The binder covers a stretch of β-sheet on the FDX-ACB domain of the phenylalanine--tRNA ligase beta subunit from Nitrobacter winogradskyi, a surface where exposed aromatic rings sit among acidic side chains. Every structure and binding outcome described here comes from computation rather than experiment.

Target sequence: PAFQPVSRDFAFIVDRTVKAADIVRAAQNVDRKLVSGVTVFDIYEGKGIDADKKSVAIAVRLQPRDRTFTDQEIEAVAGKIVAEVAKRTGGSLR

Starting design, a 93-residue minibinder: SLTVEEKVRLHGKDLVESHEKYGVDLPVDNPAAVAEILVRKVLHREYPGVTEEQKQIIISKNQNAVKGVGAFSEETMEEYVKLLAEIIEEELL

Backbone model:
């Protein structure tokens, strides 16, 4: 690959019934060509989180294909990821 | 206060429990993937000021370190823990 991948971590607060797979799917769907992988690395329930909620942490890997992305472009994609997760799951950034 | 190794063990045990108890799809047959997950989980919980650049260095070293350990399980978890703890001490402390 000719262009540096970028990884961004997110932690979302969701209802306990929300499947981690739905969060993964939402993040992937933002840009299927740019998003090269989504990894769930932490699921937390307990102190500091409402009893009906959980925290799901994901790492989103972005692999540019035809140019290097600016910081502004990366932040725009990050904002779309947050918006799409909120839309599909009701989740919000922790 | 917990040592580095104790912090890593806490989260390694949590991964084992999550995989077996809650049905989280952990890629246990892919040591490199588990190595990344464990690094990100430990750093997220215990060392939140670490930059993405530092995370990538630690991830890469941990992925190399676990190549010979084999699938992640309750039986191999301790070796994953000790290898990562050593890397964290080397890189952050």
């Amino acid at each position: 690959p000719a262009f540096q991948p970028v990884s961004r971590d997110f932690a979302f607060i969701v209802d306990r019934t929300v499947k981690a797979a739905d969060i993964v799917r939402a993040a992937q769907n933002v840009d299927r060509k740019l998003v090269s992988g989504v990894t769930v690395f932490d699921i937390y329930e307990g102190k500091g989180i409402d009893a009906d909620k959980k925290s799901v942490a994901i790492a989103v890997r972005l692999q540019p294909r035809d140019r290097t992305f600016t910081d502004q472009e990366i932040e725009a994609v990050a904002g779309k990821i947050v918006a799409e997760v909120a839309k599909r799951t009701g989740g919000s950034l922790r | 206060s917990l040592t580095v190794e104790e912090k890593v063990r806490l989260h390694g045990k949590d991964l084992v429990e999550s995989h077996e108890k809650y049905g989280v799809d952990l890629p246990v047959d892919n040591p490199a993937a588990v190595a990344e997950i464990l690094v990100r989980k430990v750093l997220h919980r215990e060392y939140p000021g670490v930059t993405e650049e530092q995370k990538q260095i630690i991830i890469s070293k941990n992925q190399n370190a676990v190549k010979g350990v084999g699938a992640f399980s309750e039986e191999t978890m301790e070796e994953y823990v000790k290898l990562l703890a050593e890397i964290i001490e080397e890189e952050l402390l």

The binder's helix 2 lays I37, R40 and H44 against target F41, while its K41 and R45 form salt bridges with target D42. Binder R40 and K55, the latter on helix 3, pair with target D9. Each variant is made from the best design so far, called the baseline, and compared with it.

## H44->K, R45->V, E52->Y

Binder H44 rests on target F41 and D42, R45 on target D42 and Y44, and E52 on target S7. Replacing all three renders the binder far less potent in predicted binding. No reliable pose emerges, so the loss cannot be traced to any one replacement.

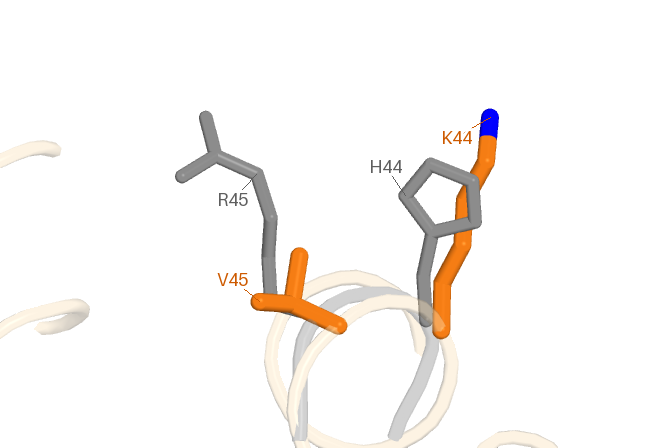
H44->K and R45->V, with the old binder laid onto the new pose, old side chains gray and new ones orange; target residues, blue in close-ups, are too distant to draw here. Throughout, dashed lines are the polar contacts of just the one model drawn; only those that persist from model to model count as bonds in the text.

## V4->T, I37->P, N62->H

Of these binder residues, only I37 touches the target, at T39 and F41. If the replacements are engineered in, the target is expected to find the binder an essentially unchanged partner. Proline only grazes target F41, but the binder's V24 reaches that ring and its D25 forms a backbone hydrogen bond with target V40, which may compensate.

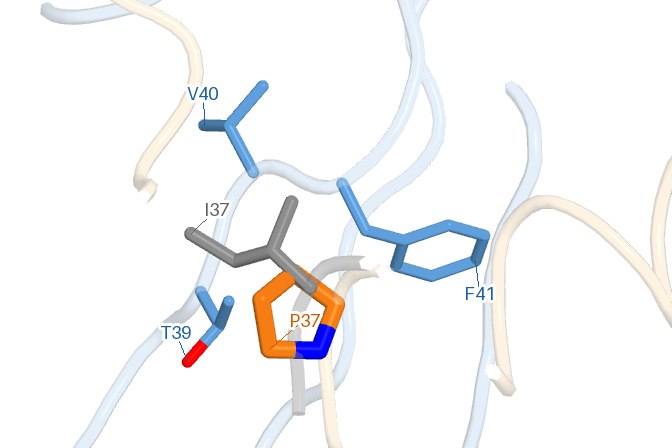
I37->P beside target T39, V40 and F41.

## I37->W, R45->V

Binder I37 lies on target T39 and F41, and R45 engages target D42 and Y44. With both replaced, the design likely ranks far below the baseline as a binder. Tryptophan spreads across target T39, V40 and F41, while valine hardly reaches target D42. The lost salt bridge plausibly outweighs the added packing.

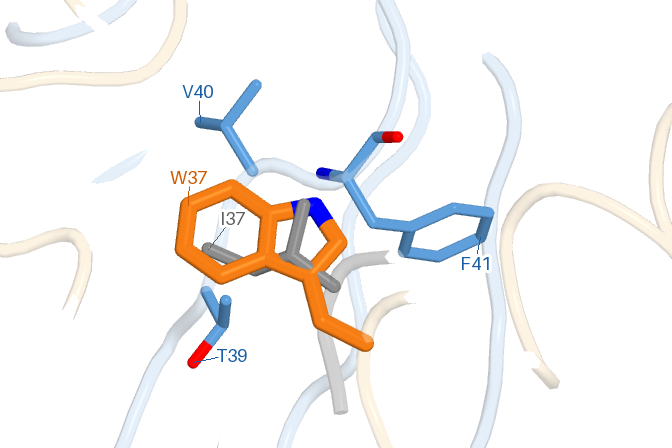
I37->W with target T39, V40 and F41.

## I37->N, K55->L

Binder I37 covers target T39 and F41, and K55 pairs with target D9. In this variant, predicted recognition of the target is poorer than in the baseline. Asparagine keeps only the F41 contact, and leucine cannot form a salt bridge; either loss could be responsible.

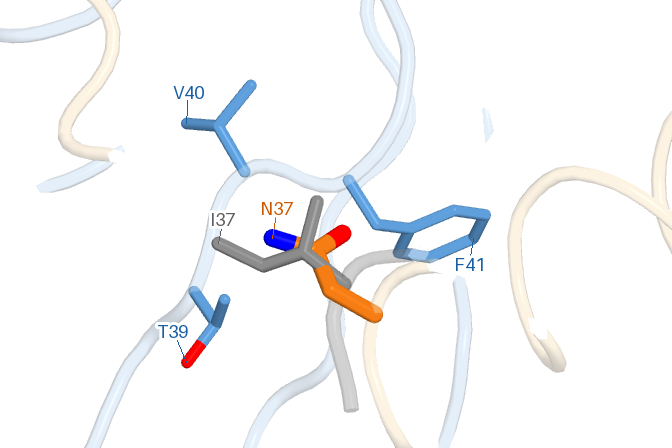
I37->N near target T39, V40 and F41.

## V24->F, R40->K, R45->E

Binder V24, in a loop, has no steady partner, whereas R40 touches target S7, D9, F41 and A59, and R45 pairs with target D42. The replacements render the binder far less potent in modelled binding. Its placement becomes uncertain. Glutamate would probably repel target D42, though that effect is not isolated.

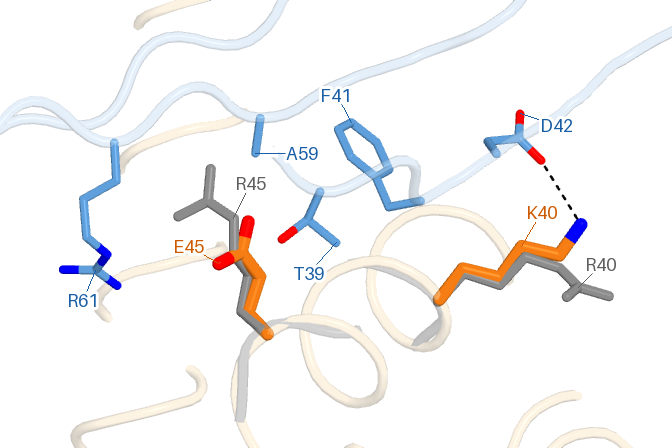
R40->K and R45->E, with the old binder laid onto the new pose, beside target T39, F41, D42, A59 and R61.

## E89->K

Binder E89, on helix 4, makes no lasting contact with the target. With lysine engineered in, the target is predicted to find the binder a looser partner. The lysine makes no steady contact either, and the interface does not explain the decline.

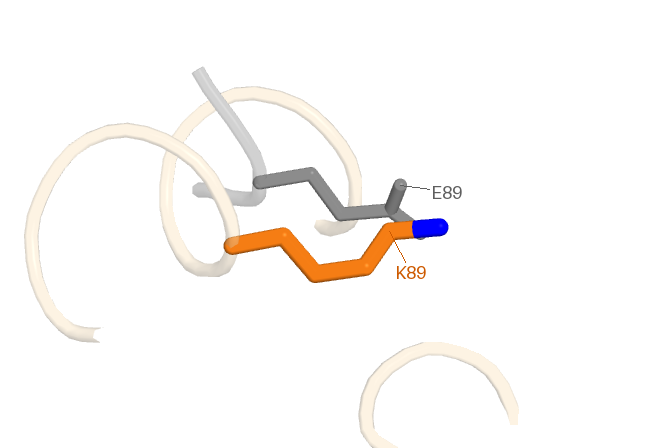
E89->K, with no target residue near enough to draw.

## H44->G, R45->F

Binder H44 and R45 together cover target F41, D42 and Y44. With these replacements, the design likely ranks far below the baseline in computed binding. It adopts a different pose, with the phenylalanine on target G37, V38, T39, A59 and R61, which suggests that the original pair helps hold helix 2 in position.

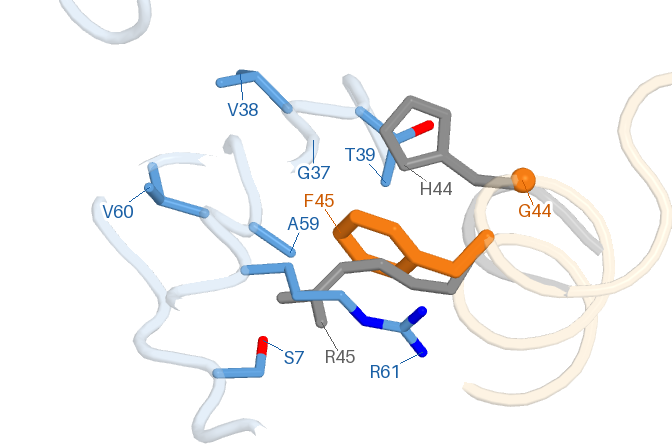
H44->G and R45->F, with the old binder laid onto the new pose, near target residues including G37, V38, T39, A59 and R61.

## V24->N, H44->F, R45->L

Binder V24 has no regular contact, while H44 and R45 both meet target D42 and a neighboring ring. In this variant, modelled recognition is far poorer than in the baseline. Asparagine reaches target I43 and phenylalanine lies on target D9, A11 and F41, but leucine only brushes target D42. Packing again seems a poor substitute for the salt bridge.

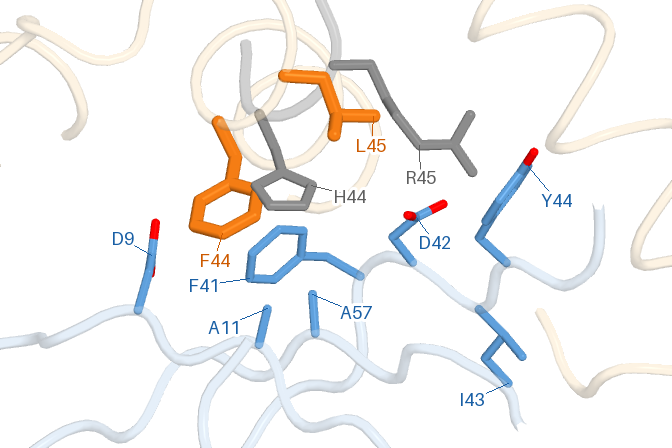
H44->F and R45->L among target residues including D9, A11, F41, D42 and Y44.

## K41->V, E52->N

Binder K41 forms a salt bridge with target D42, and E52 rests on target S7. If both are replaced, the target is expected to find the binder a much looser partner. Valine still touches D42 but cannot balance its charge, and the pose shifts, taking binder I37 off target T39 and F41. The missing salt bridge is a plausible cause, though E52->N may contribute.

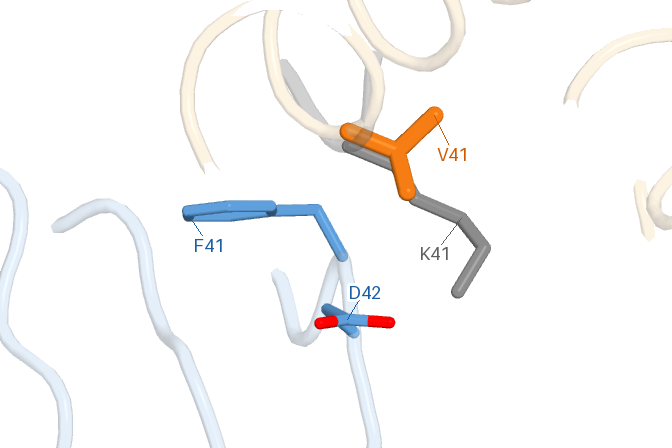
K41->V next to target F41 and D42.

## V24->M, R40->Y, K55->N

Binder R40 and K55 both pair with target D9, while V24 has no steady contact. With these replacements, the design likely falls far below the baseline in predicted binding. No dependable pose is found. Removing the positive partners of target D9 together may be the reason.

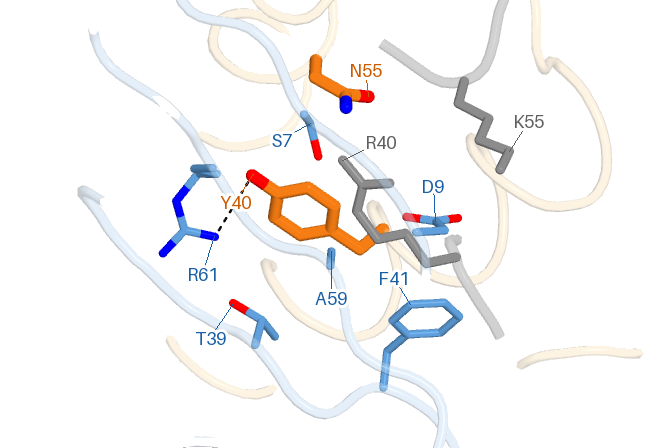
R40->Y and K55->N with target S7, D9, T39, F41, A59 and R61.

## I37->L

Binder I37 sits against target T39 and F41. In the leucine variant, computed recognition is about equal to that of the baseline. Leucine keeps both contacts, as might be expected of a similarly sized hydrophobic side chain. The replacement is not carried forward.

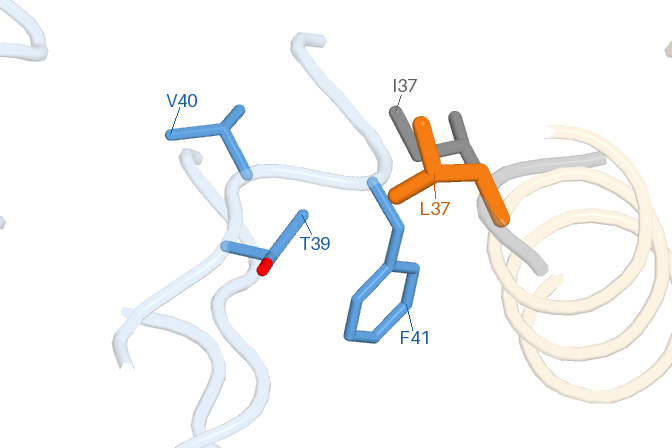
I37->L against target T39, V40 and F41.

## I37->P, E86->K

Binder I37 contacts target T39 and F41; E86, on helix 4, has no steady partner. The pair of replacements renders the binder less potent in predicted binding. Proline keeps both contacts here, and lysine gains none. Proline's earlier tolerance casts suspicion on E86->K, but the contacts offer no clear mechanism.

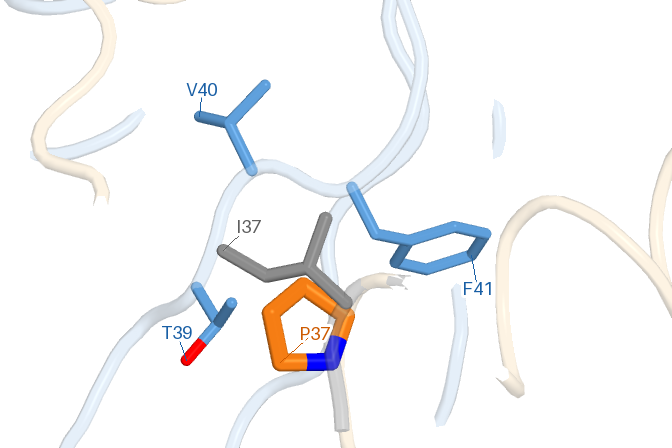
I37->P alongside target T39, V40 and F41.

## E53->A

Binder E53, on helix 3, has no persistent target contact. With alanine engineered in, the target is predicted to find the binder a slightly tighter partner. Alanine adds no contact, so the gain is unexplained, although less negative charge might suit this acidic site. The variant succeeds the starting design as the baseline.

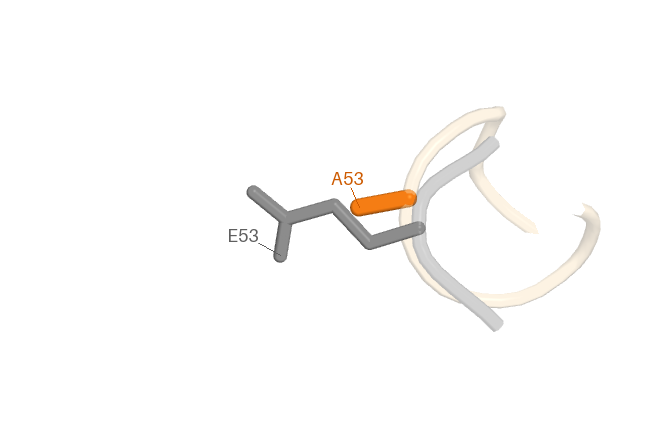
E53->A, with no target residue within drawing range.

## R45->I

Binder R45 lies along target D42 and Y44 and forms a salt bridge with the aspartate. With isoleucine there, the design likely ranks far below the baseline in modelled binding. Isoleucine scarcely reaches target D42, and binder H44 loses its contact with that residue too. This single replacement isolates position 45, which appears to need both reach and a polar tip.

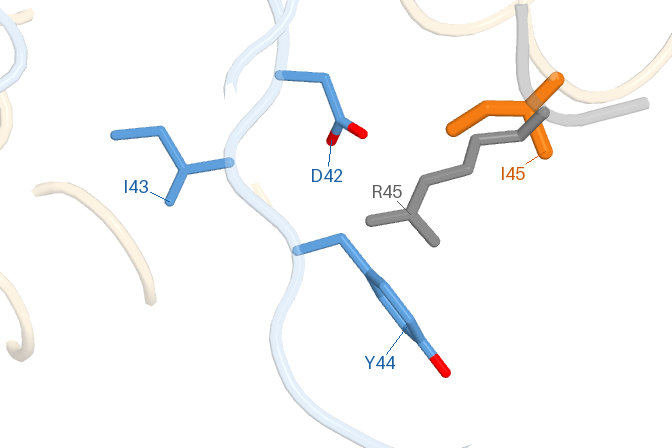
R45->I facing target D42, I43 and Y44.

## I37->N, R40->L, H44->I

All three original binder residues press on target F41. In this variant, predicted recognition is poorer than in the baseline. The pose changes and none of the new side chains holds a target contact, consistent with the original cluster seating helix 2 on the ring.

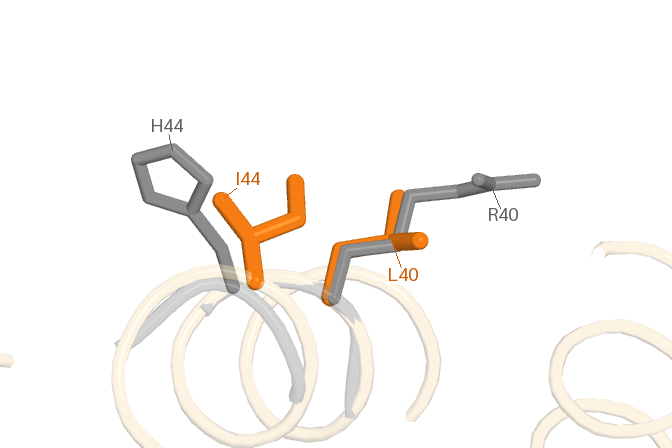
R40->L and H44->I, with the old binder laid onto the new pose and no target residue close enough to draw.

## K41->F, H44->Y

Binder K41 pairs with target D42, and H44 touches target F41 and D42. The aromatic replacements render the binder less potent in computed binding. Both rings preserve the packing, but the lysine's salt bridge is gone and binder R45 leaves target Y44. Weaker charge complementarity may account for the decline.

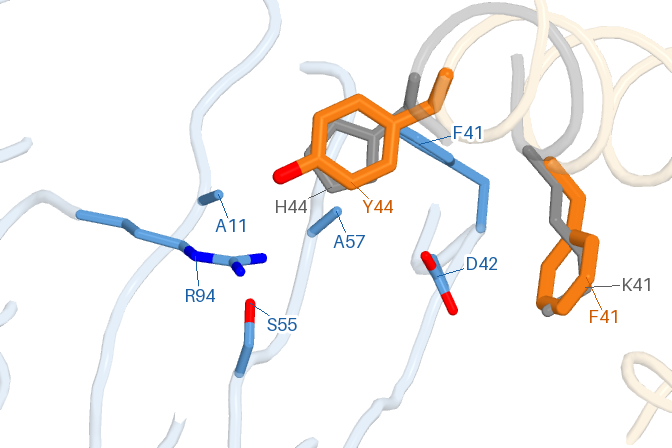
K41->F and H44->Y with target A11, F41, D42, S55, A57 and R94.

## R40->M, R45->H, E52->H

Binder R40 pairs with target D9 and R45 with target D42, while E52 sits near the like charge of target D9. If all three are replaced, the target is expected to find the binder a roughly unchanged partner, and the baseline stays.

Binder H45 hydrogen-bonds to target D42 and still lies on target Y44, apparently filling arginine's role. Methionine retains contact with target F41, and removing the repulsion from binder E52 may offset the lost salt bridge to D9.

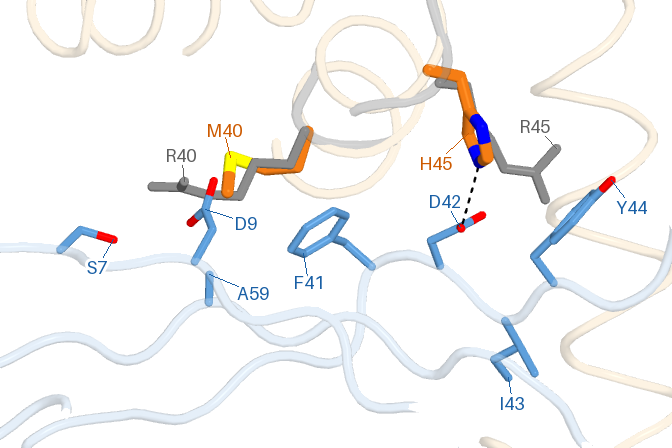
R40->M and R45->H among target residues including S7, D9, F41, D42 and Y44.

## E17->K, V28->A, L38->F

Binder E17 on helix 1, V28 in a loop and L38 on helix 2 all lack steady target contacts. With these replacements, the target is predicted to find the binder a tighter partner, and all three enter the baseline.

The new side chains also stay off the interface, but binder Y22 now rests on target E45 and binder V24 on target V40. Altered packing within the binder may bring helix 1 and the loop closer to the target, though no single replacement can be credited.

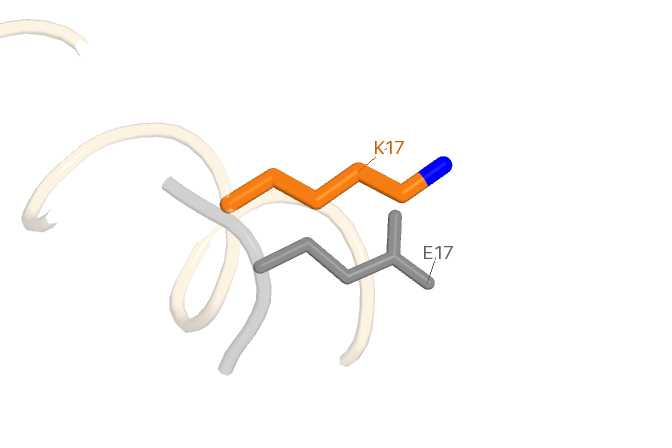
E17->K, with no target residue close enough to show.

## H19->F, E20->K

On the binder's helix 1, H19 only skims target V40 and E20 has no steady contact. With both replaced, the design likely ranks above the baseline in predicted binding, and both are kept.

Phenylalanine settles on target V40, F41 and I43, while binder Y22 gains target K54. Burying this hydrophobic patch is the likeliest reason for the gain. The new lysine makes no steady contact, but its contribution is not tested separately.

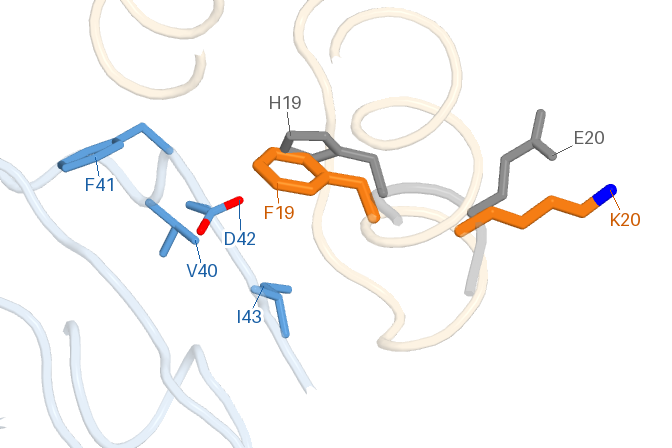
H19->F and E20->K beside target V40, F41, D42 and I43.

## The final design and the target's preferences

The best design carries E17->K, H19->F, E20->K, V28->A, L38->F and E53->A. It is predicted to bind far better than the starting design, with a confidently modelled interface.

Final sequence: SLTVEEKVRLHGKDLVKSFKKYGVDLPADNPAAVAEIFVRKVLHREYPGVTEAQKQIIISKNQNAVKGVGAFSEETMEEYVKLLAEIIEEELL

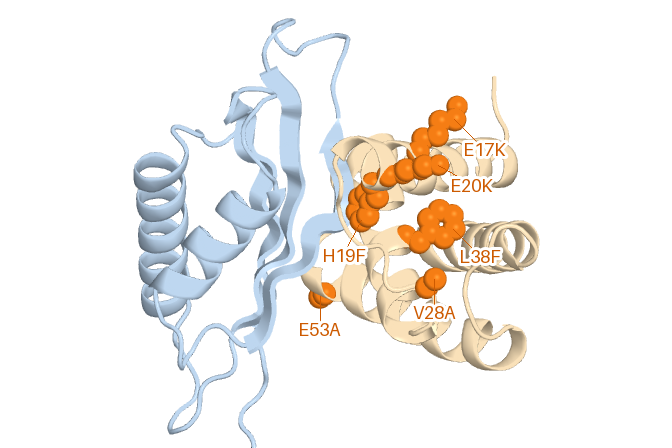
The final complex, with the target pale blue, the binder pale orange and side chains that differ from the start as orange spheres.

The predictions favor a binder that covers target F41 while giving the nearby aspartates polar partners. On helix 2, binder I37, R40 and H44 surround the ring, with leucine serving about as well at 37, and binder K41 and R45 pair with target D42. Position 45 has the clearest requirement: a side chain that donates a hydrogen bond to target D42 and reaches target Y44, as arginine does and histidine does in one combined variant. Binder R40 and K55 supply positive charge for target D9, although methionine at 40 is tolerated in that same variant.

The predictions also favor extending the interface through helix 1 and the adjoining loop, with hydrophobic binder F19 and V24 over target V40 and I43, and binder K21 and Y22 engaging target E45. They disfavor aliphatic residues at binder position 45 and, on the less direct evidence of combined replacements, glutamate or phenylalanine there, loss of the lysine at 41 or 55, and trading salt bridges for extra bulk.